Our target was a DUF4384 domain-containing protein from Rhodospirillales, or possibly just one domain of it. The site was a patch of strands and loops, with a helical segment near the start of the chain on one side.

The target sequence was: MIPAHRVPPGSLVTATVDGRAVLCLKVERPGRDYINHYLVALTAGRRDLALIYIDPDTPLAVAEGAAIDLGEASGGYPDIGDAFATPSGTFLKLRDEPKAQKTFAYVDLATGLVRPRMERQAGGLVAWAVRAG

We began with this 65-residue minibinder: MKEIDLKGVKKVRAFVGKEYDGKPVLHAVAYDKDDFLLRVYSLYDYTKEEVERIKKELTIFNREQ

Predicted complex (target, then binder):
């Protein structure tokens, strides 16, 4: 296990939640002079997907062999838990925090980085699924 | 510089973050020409002198863009 601040964003990790192993995406959001660290519990209900803040010293276990598999883009507008294509990459729409109703975050699935805004030129919804390796 | 891949990077914002185990951490946030966030580099296990050199080199890189 290694501290969260040493885990590259975009890595898949196993975290223990209520005594159960949960596959998560390690995410970062850069601020002006700090980096915030988050997990996204990928096996949660799609409408419950959120940025879950973690302490930089939180021990994480990299989930070797796990992956997020992406399908082809198709039409539609993303809701919480949907992945969608843009000219800049494939993003996952999330609640900005677990209780957020109307504030969202957009995470680049390739880099694990939060973007400040959704691009207007979305290319459509992308099916996604986790593969445990 | 070898510590950070600047391919495709137009601007880098660098800052020293929280120390871990008494060692400085240098964060470098890299953007392309459209201000799109490309990468975040977090450099651990470098000396204070190395961090200051890297910050200086990144400042020069930004000014030359």
């Amino acid at each position: 296990m290694i501290p969260a601040h040493r885990v590259p964003p975009g890595s898949l990790v196993t975290a223990t939640v209520d005594g159960r192993a949960v596959l998560c995406l390690k995410v970062e959001r850069p601020g002006r002079d700090y980096i915030n660290h988050y997990l996204v519990a990928l096996t949660a209900g799609r409408r419950d997907l959120a940025l879950i803040y973690i302490d930089p010293d939180t021990p994480l276990a990299v989930a070797e062999g796990a992956a997020i598999d992406l399908g082809e883009a198709s039409g539609g507008y993303p809701d919480i838990g949907d992945a969608f294509a843009t000219p800049s990459g494939t993003f996952l729409k999330l609640r900005d925090e677990p209780k957020a109703q109307k504030t969202f975050a957009y995470v680049d699935l390739a880099t694990g980085l939060v973007r400040p805004r959704m691009e207007r030129q979305a290319g459509g919804l992308v099916a996604w699924a986790v593969r445990a390796g | 510089m070898k510590e950070i891949d600047l391919k495709g990077v137009k601007k880098v914002r660098a800052f020293v973050g929280k120390e871990y185990d008494g060692k400085p951490v240098l964060h470098a946030v890299a953007y392309d020409k459209d201000d799109f966030l490309l990468r975040v580099y977090s450099l651990y296990d470098y000396t204070k002198e190395e961090v200051e050199r890297i910050k200086k080199e990144l400042t020069i890189f930004n000014r030359e863009q």

The starting binder laid hydrophobic side chains against the target's Pro30, Ile35 and Leu113. Around that patch it met the target's loop from Gly31 to Tyr34, the helical His5 and Arg6, and Ser88, Phe91 and Arg115.

Every structure and binding effect here was predicted by evaluating modelled interfaces, and none was measured. Each trial was built on the best design so far, which I'll call the reference, and compared with it.

## Trial 1: Phe15Met

Let's begin in the binder's first strand, where Phe15 rested against the target's Asp33, Tyr34 and Ile35. With Phe15Met, the binder was expected to bind less tightly. The model could not place it reliably. Methionine is hydrophobic but flexible, and probably made a poor substitute for a flat, rigid ring.

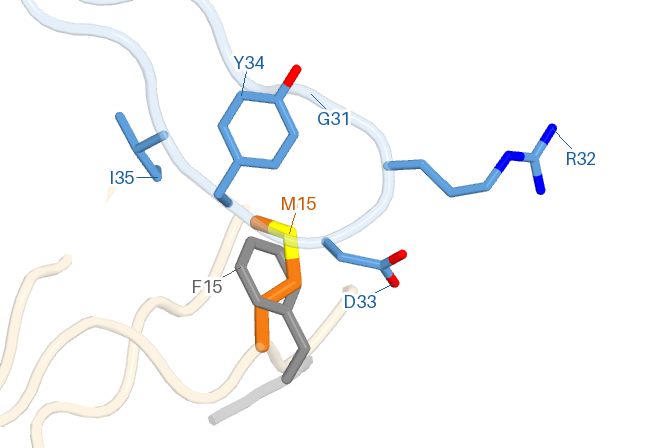
Phe15Met beside target residues Gly31 to Ile35, with the old side chain gray, the new one orange and the target's residues blue. Each close-up shows one of several predicted models, with close polar atoms joined by dashes; some don't hold up in repeat predictions, and the text doesn't count them.

## Trial 2: Arg39Ala

Arg39, in the binder's third strand, only grazed the target's Leu113. Taken alone, the Arg39Ala variant might well bind less tightly than the reference, according to the prediction. No dependable pose emerged, and so faint an original contact does not explain why.

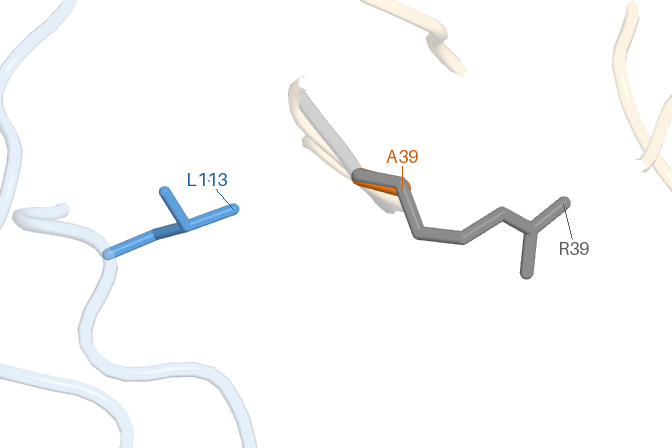
Arg39Ala, laid onto the earlier design's pose, near the target's Leu113.

## Trial 3: Ala14Ser

Ala14, in the binder's first strand, had no lasting contact with the target. With Ala14Ser, the binder was predicted to grip better, and this became our reference. Serine made no steady contact either, and the binder's Phe36 lost its packing on the target's Phe91. The contacts don't account for the gain, though serine may have suited the strand better.

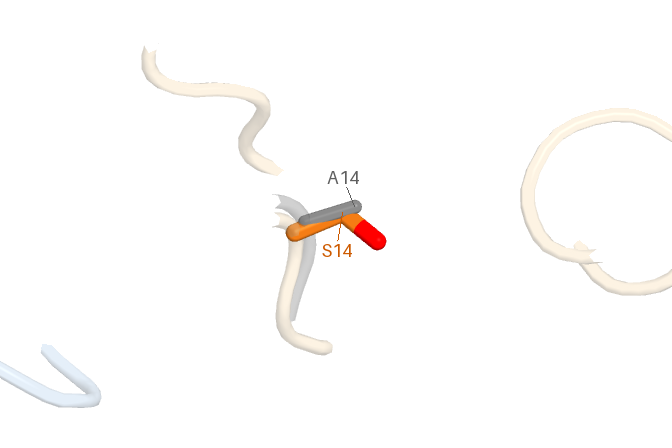
Ala14Ser, with no target residue close enough to be drawn.

## Trial 4: Arg13Ile

Next door, the binder's Arg13 hydrogen-bonded to the backbone of the target's Gly31 and Arg32. Once Arg13Ile was introduced, the design became a weaker binder in the model. Isoleucine, whose side chain cannot hydrogen-bond, found no steady partner, and the pose shifted. The binder's Phe15 lost a contact with the target's Arg32, and its Tyr44 lost a hydrogen bond to His5. Arginine had probably helped hold the whole binder in position.

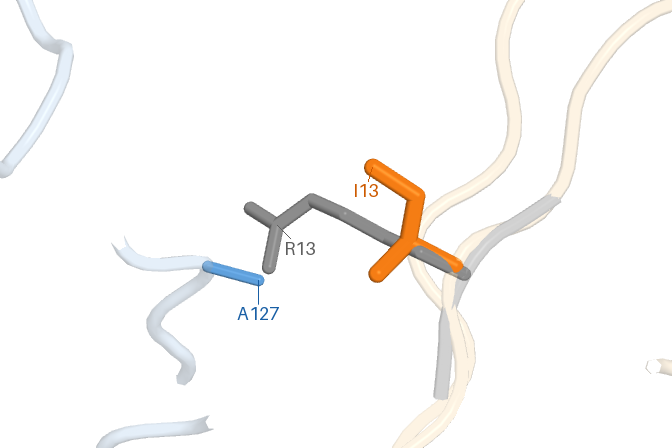
Arg13Ile, with the old binder laid onto the new pose and the target's Ala127 drawn.

## Trial 5: Arg13Glu

Arg13Glu reversed the charge of that same partner of the Gly31 and Arg32 backbone. The predicted affinity showed a steep decline from the reference, and the binding pose was left uncertain. Arginine can donate hydrogen bonds to backbone carbonyls, whereas charged glutamate cannot and would tend to be repelled by them. Both substitutions thus pointed to a need for a donor here.

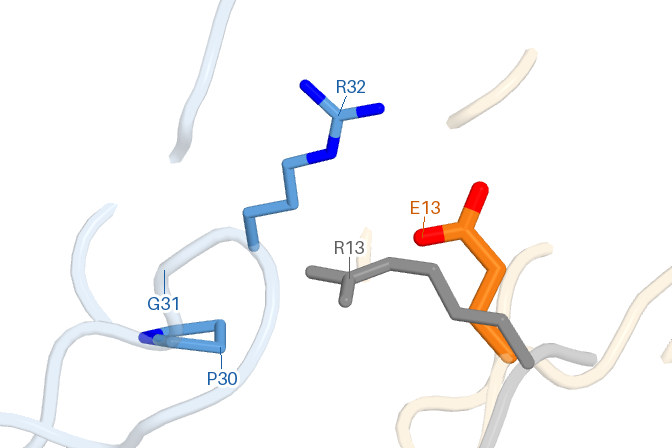
Arg13Glu beside the target's Pro30, Gly31 and Arg32.

## Trial 6: Leu37Tyr

Now to a binder loop, where Leu37 sat against the target's Pro30 and Leu113. With Leu37Tyr, the binder was expected to bind far less tightly. The model settled on no convincing arrangement. My reading is that a larger, stiffer side chain with a polar tip fitted this hydrophobic spot less well than leucine.

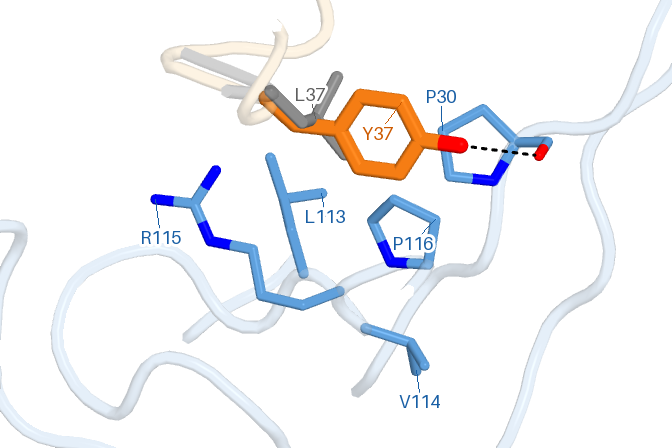
Leu37Tyr near the target's Pro30 and Leu113 to Pro116.

## Trial 7: Arg39Tyr

Arg39Tyr put an aromatic ring where the binder's arginine had brushed the target's Leu113. On its own, this variant might well bind less tightly than the reference, the model suggested. Tyrosine likewise only skimmed Leu113, so the added ring bought no real packing, and the contacts left the decline unexplained.

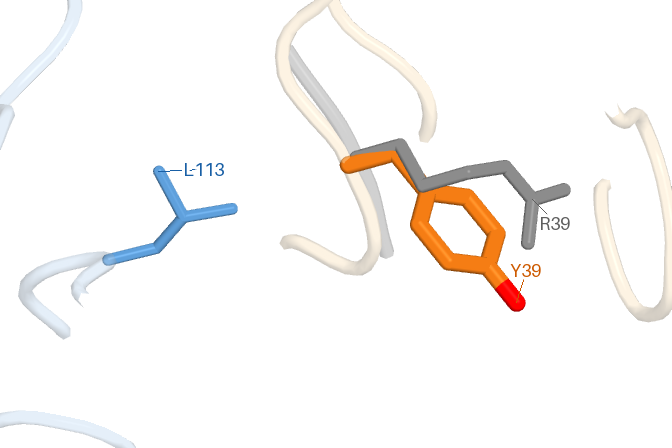
Arg39Tyr near the target's Leu113.

## Trial 8: Phe15Met

Phe15Met came up again, now alongside Ser14. In this reference the binder's ring touched the target's Arg32 as well as Asp33, Tyr34 and Ile35. With the mutation, the predicted grip was far worse, and again there was no trustworthy pose. Seeing a loss in both backgrounds strengthened the inference that this stretch of target preferred a broad ring to a slender chain.

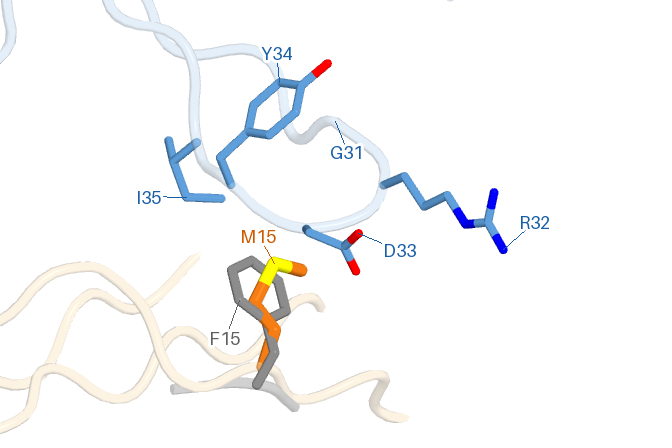
Phe15Met in the Ser14 background, beside target residues Gly31 to Ile35.

## Trial 9: Lys18His and Val40Ala

Here we had two mutations, Lys18His and Val40Ala. In the reference, Lys18 in the first strand formed a salt bridge with the target's Asp57, and Val40 in the third packed against Pro30 and Leu113. Once both were introduced, the design became a much weaker binder by prediction, with no reliable placement. Histidine is shorter than lysine and mostly uncharged, while alanine offers less hydrophobic surface than valine. Either could have mattered, and this trial could not separate them.

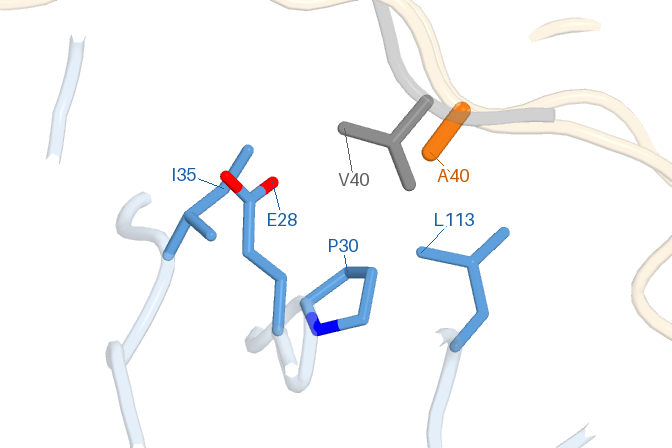
Val40Ala near the target's Glu28, Pro30, Ile35 and Leu113.

## Trial 10: Leu37Glu

Leu37Glu placed a charge where the binder's leucine had met the target's Pro30 and Leu113. Computed affinity fell far below that of the reference, and the model could not dock the variant with confidence. Pressing a carboxylate against nonpolar side chains would strip it of water and offer little in return. Together with the tyrosine result, this suggested a spot suited to a modest, wholly hydrophobic residue.

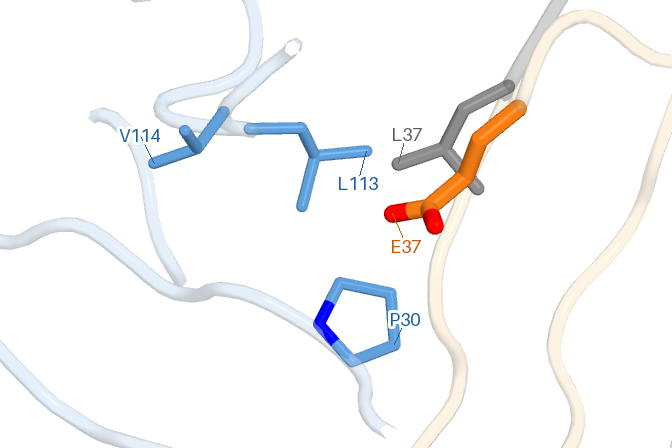
Leu37Glu, laid onto the earlier design's pose, near the target's Pro30, Leu113 and Val114.

## Trial 11: Arg39Tyr and Tyr44Thr

This trial paired Arg39Tyr with Tyr44Thr. Arg39 hardly reached the target's Leu113, but Tyr44, in a binder loop, packed against His5 and Arg6 and hydrogen-bonded to His5, including its backbone. With both mutations, the binder was expected to bind far less tightly, and its pose was unresolved. Arg39Tyr alone had given a smaller predicted loss, so threonine probably added to it, perhaps by being too short to cover that helical segment.

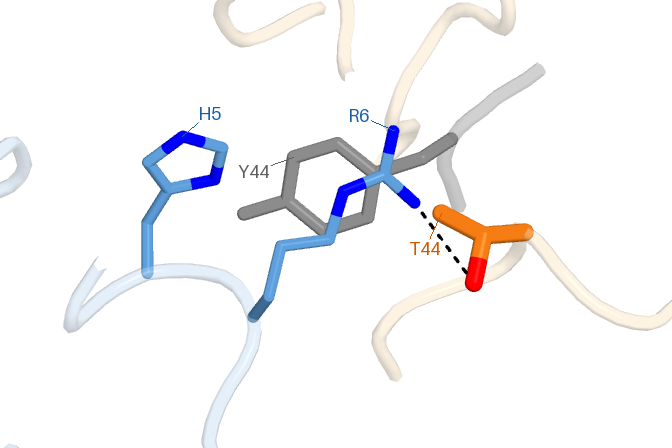
Tyr44Thr beside the target's His5 and Arg6.

## Trial 12: Val40Ile

We returned to the binder's Val40, which lay on the target's Pro30 and Leu113. By itself, Val40Ile might well make the binder bind more tightly than the reference, the prediction indicated, and it was carried forward. Isoleucine kept that packing and also reached the target's Ile35, although the binder's Phe15 no longer touched Arg32. The extra carbon likely filled the hydrophobic patch more completely while preserving the branched shape that suits a strand.

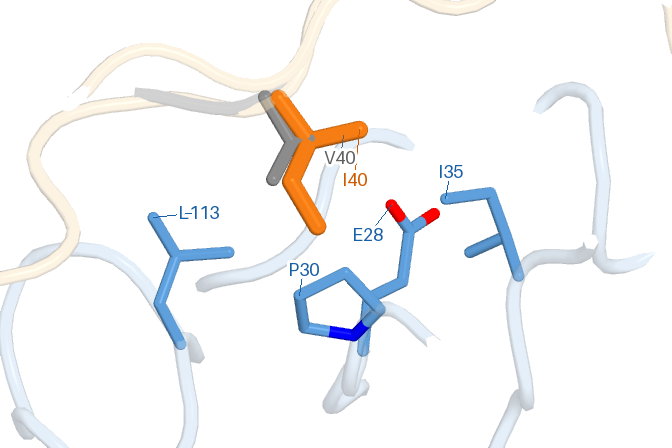
Val40Ile among the target's Glu28, Pro30, Ile35 and Leu113.

## Trial 13: Phe36Trp and Phe61Trp

Next came Phe36Trp and Phe61Trp together. Phe36, in a binder loop, by now packed only on the target's Arg115, while Phe61, in the binder's helix, had no regular contact. With the pair, the binder gripped better in the model and became the new reference. Trp36 spread across Arg115, Arg117 and Glu119, whereas Trp61 stayed clear of the target. A broad indole can lie well along long charged side chains, which offers a plausible explanation, but neither mutation was tried alone.

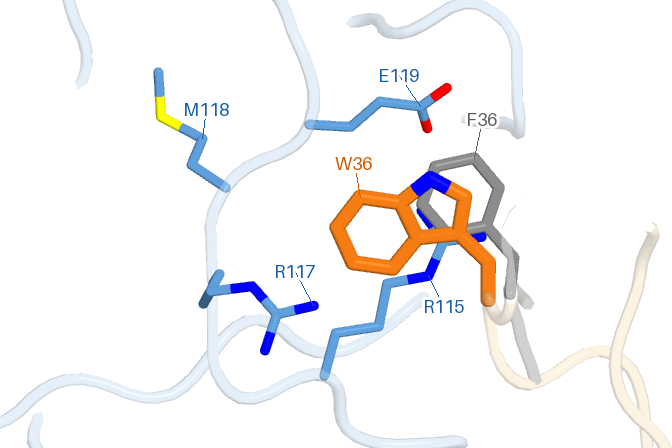
Phe36Trp beside the target's Arg115, Arg117, Met118 and Glu119.

## Trial 14: Lys18Ala

Lys18Ala trimmed the binder side chain that paired with the target's Asp57. Once it was introduced, the design was predicted to be a far weaker binder. Alanine made no lasting contact with the target. Because this was the only change, it gave good reason to think the salt bridge mattered, and that losing lysine could have contributed in trial 9 too.

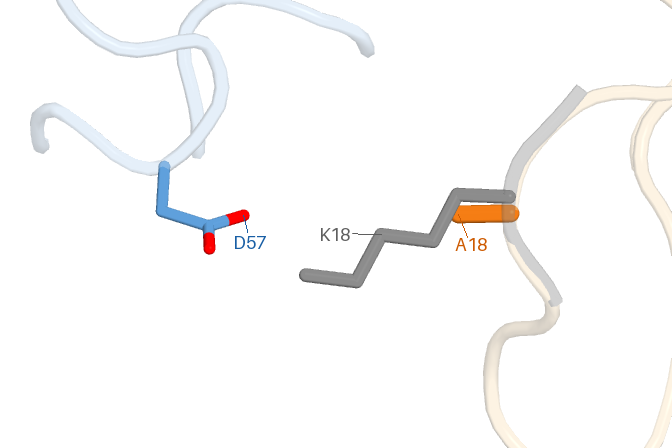
Lys18Ala near the target's Asp57.

## Trial 15: Tyr44Phe

Tyr44Phe removed just the hydroxyl from the binder residue that hydrogen-bonded to the target's His5 and packed on His5 and Arg6. Predicted affinity showed no real departure from the reference, so tyrosine stayed. Phenylalanine lost the hydrogen bonds but kept the packing. The ring therefore seemed to do most of the work, which also fitted the trial containing threonine.

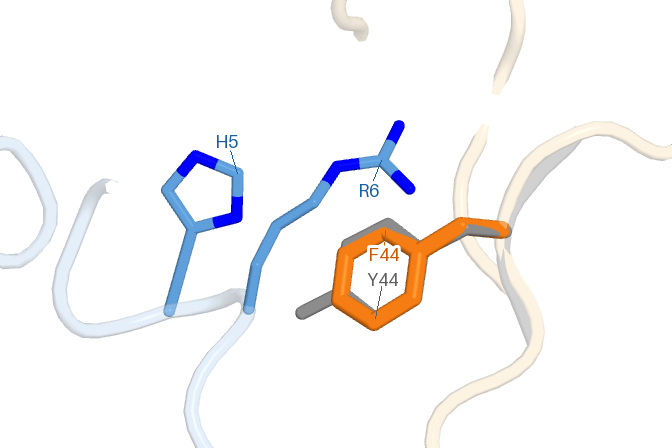
Tyr44Phe beside the target's His5 and Arg6.

## Trial 16: Leu37Tyr and Ile40Val

This variant combined Leu37Tyr with Ile40Val. Both original binder residues touched the target's Pro30 and Leu113, and Ile40 also met Ile35. With these mutations, the binder was expected to bind much less tightly. Tyr37 kept its packing and gained a backbone hydrogen bond to the target's Arg115, but Val40 touched only Leu113. Earlier trials had favored leucine and isoleucine individually, so both changes probably hurt, and a new hydrogen bond did not make up for them.

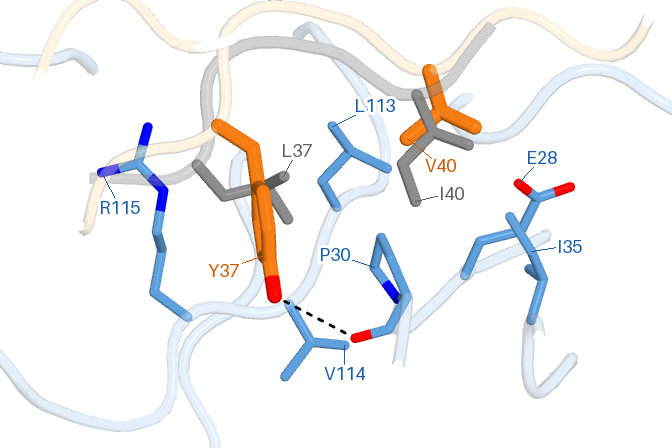
Leu37Tyr and Ile40Val near the target's Glu28, Pro30, Ile35 and Leu113 to Arg115.

## Trial 17: Phe15Tyr and Ile40Arg

Phe15Tyr added a hydroxyl to the binder's ring against the target's Asp33, Tyr34 and Ile35. Alongside it, Ile40Arg replaced the residue covering Pro30, Ile35 and Leu113. Taken together, the prediction ran, they might well leave the binder bound far less tightly than the reference. No credible pose was found. A long, charged arginine on the hydrophobic patch is an obvious suspect, but the tyrosine's effect could not be separated out.

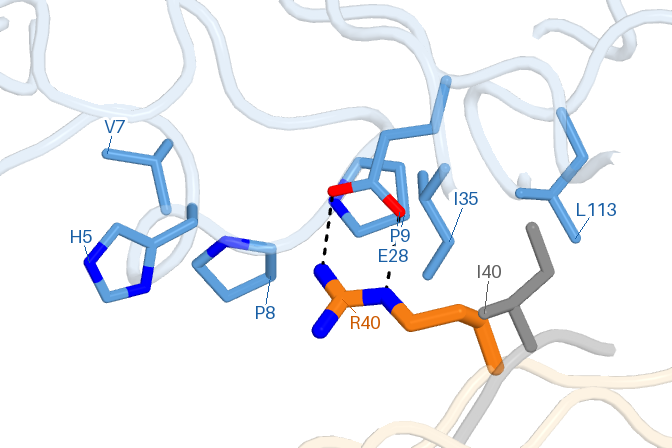
Ile40Arg with the target's His5, Glu28, Ile35, Leu113 and nearby residues.

## Trial 18: Arg39Ser

Arg39Ser put a small polar residue where the binder's arginine just reached the target's Leu113. With this mutation, the modelled grip was about the same, and the reference was retained. Serine made similarly marginal contact. Arginine's charge and length were apparently dispensable in this background, though the contacts don't tell us why alanine and tyrosine had fared worse in earlier ones.

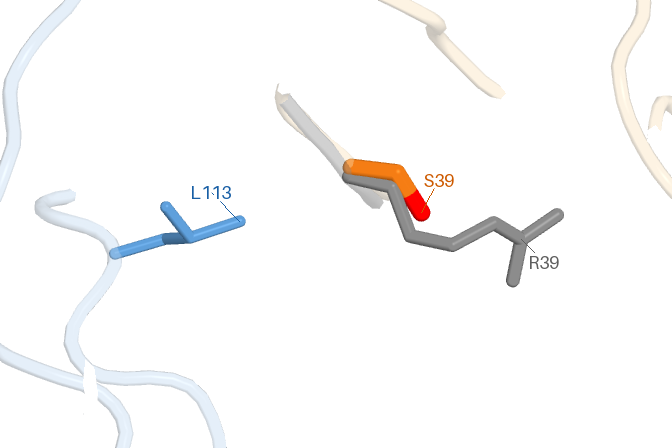
Arg39Ser near the target's Leu113.

## What the target favored

The best design was the one from trial 13, carrying Ala14Ser, Phe36Trp, Val40Ile and Phe61Trp. It was predicted to bind far better than the starting design, with a confidently modelled interface.

Its sequence was: MKEIDLKGVKKVRSFVGKEYDGKPVLHAVAYDKDDWLLRIYSLYDYTKEEVERIKKELTIWNREQ

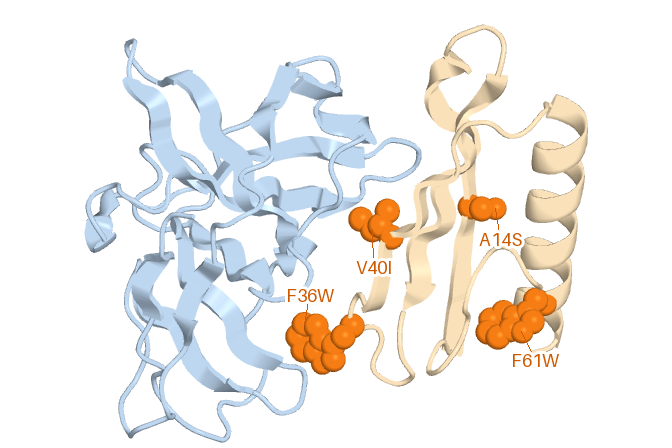
The whole final complex, with the target pale blue, the binder pale orange and the side chains that differ from the start as orange spheres.

So what should we take away? The predictions favored a close hydrophobic fit over the target's Pro30, Ile35 and Leu113, with leucine at binder position 37 and isoleucine at 40. The binder's Val29 and His27 also packed on this patch, and Tyr20 and Asp45 met the target's His5 and Arg6, but none of these was varied.

Around that center, the predictions favored rings: phenylalanine at binder position 15 against the target's Asp33 to Ile35, and tyrosine or phenylalanine at 44 against His5 and Arg6. Tryptophan at 36 covered the target's Arg115, Arg117 and Glu119, though its predicted gain came jointly with Trp61. Two polar anchors were also favored, Arg13 for the backbone of the target's Gly31 and Arg32, and Lys18 for its Asp57. Ser14 was preferred without any steady contact.

The predictions argued against removing either anchor, trading the ring at 15 for methionine, putting tyrosine or glutamate at 37, or using alanine or tyrosine at 39. Shrinking position 40 was disfavored, and so, on less direct evidence, was giving it a charge.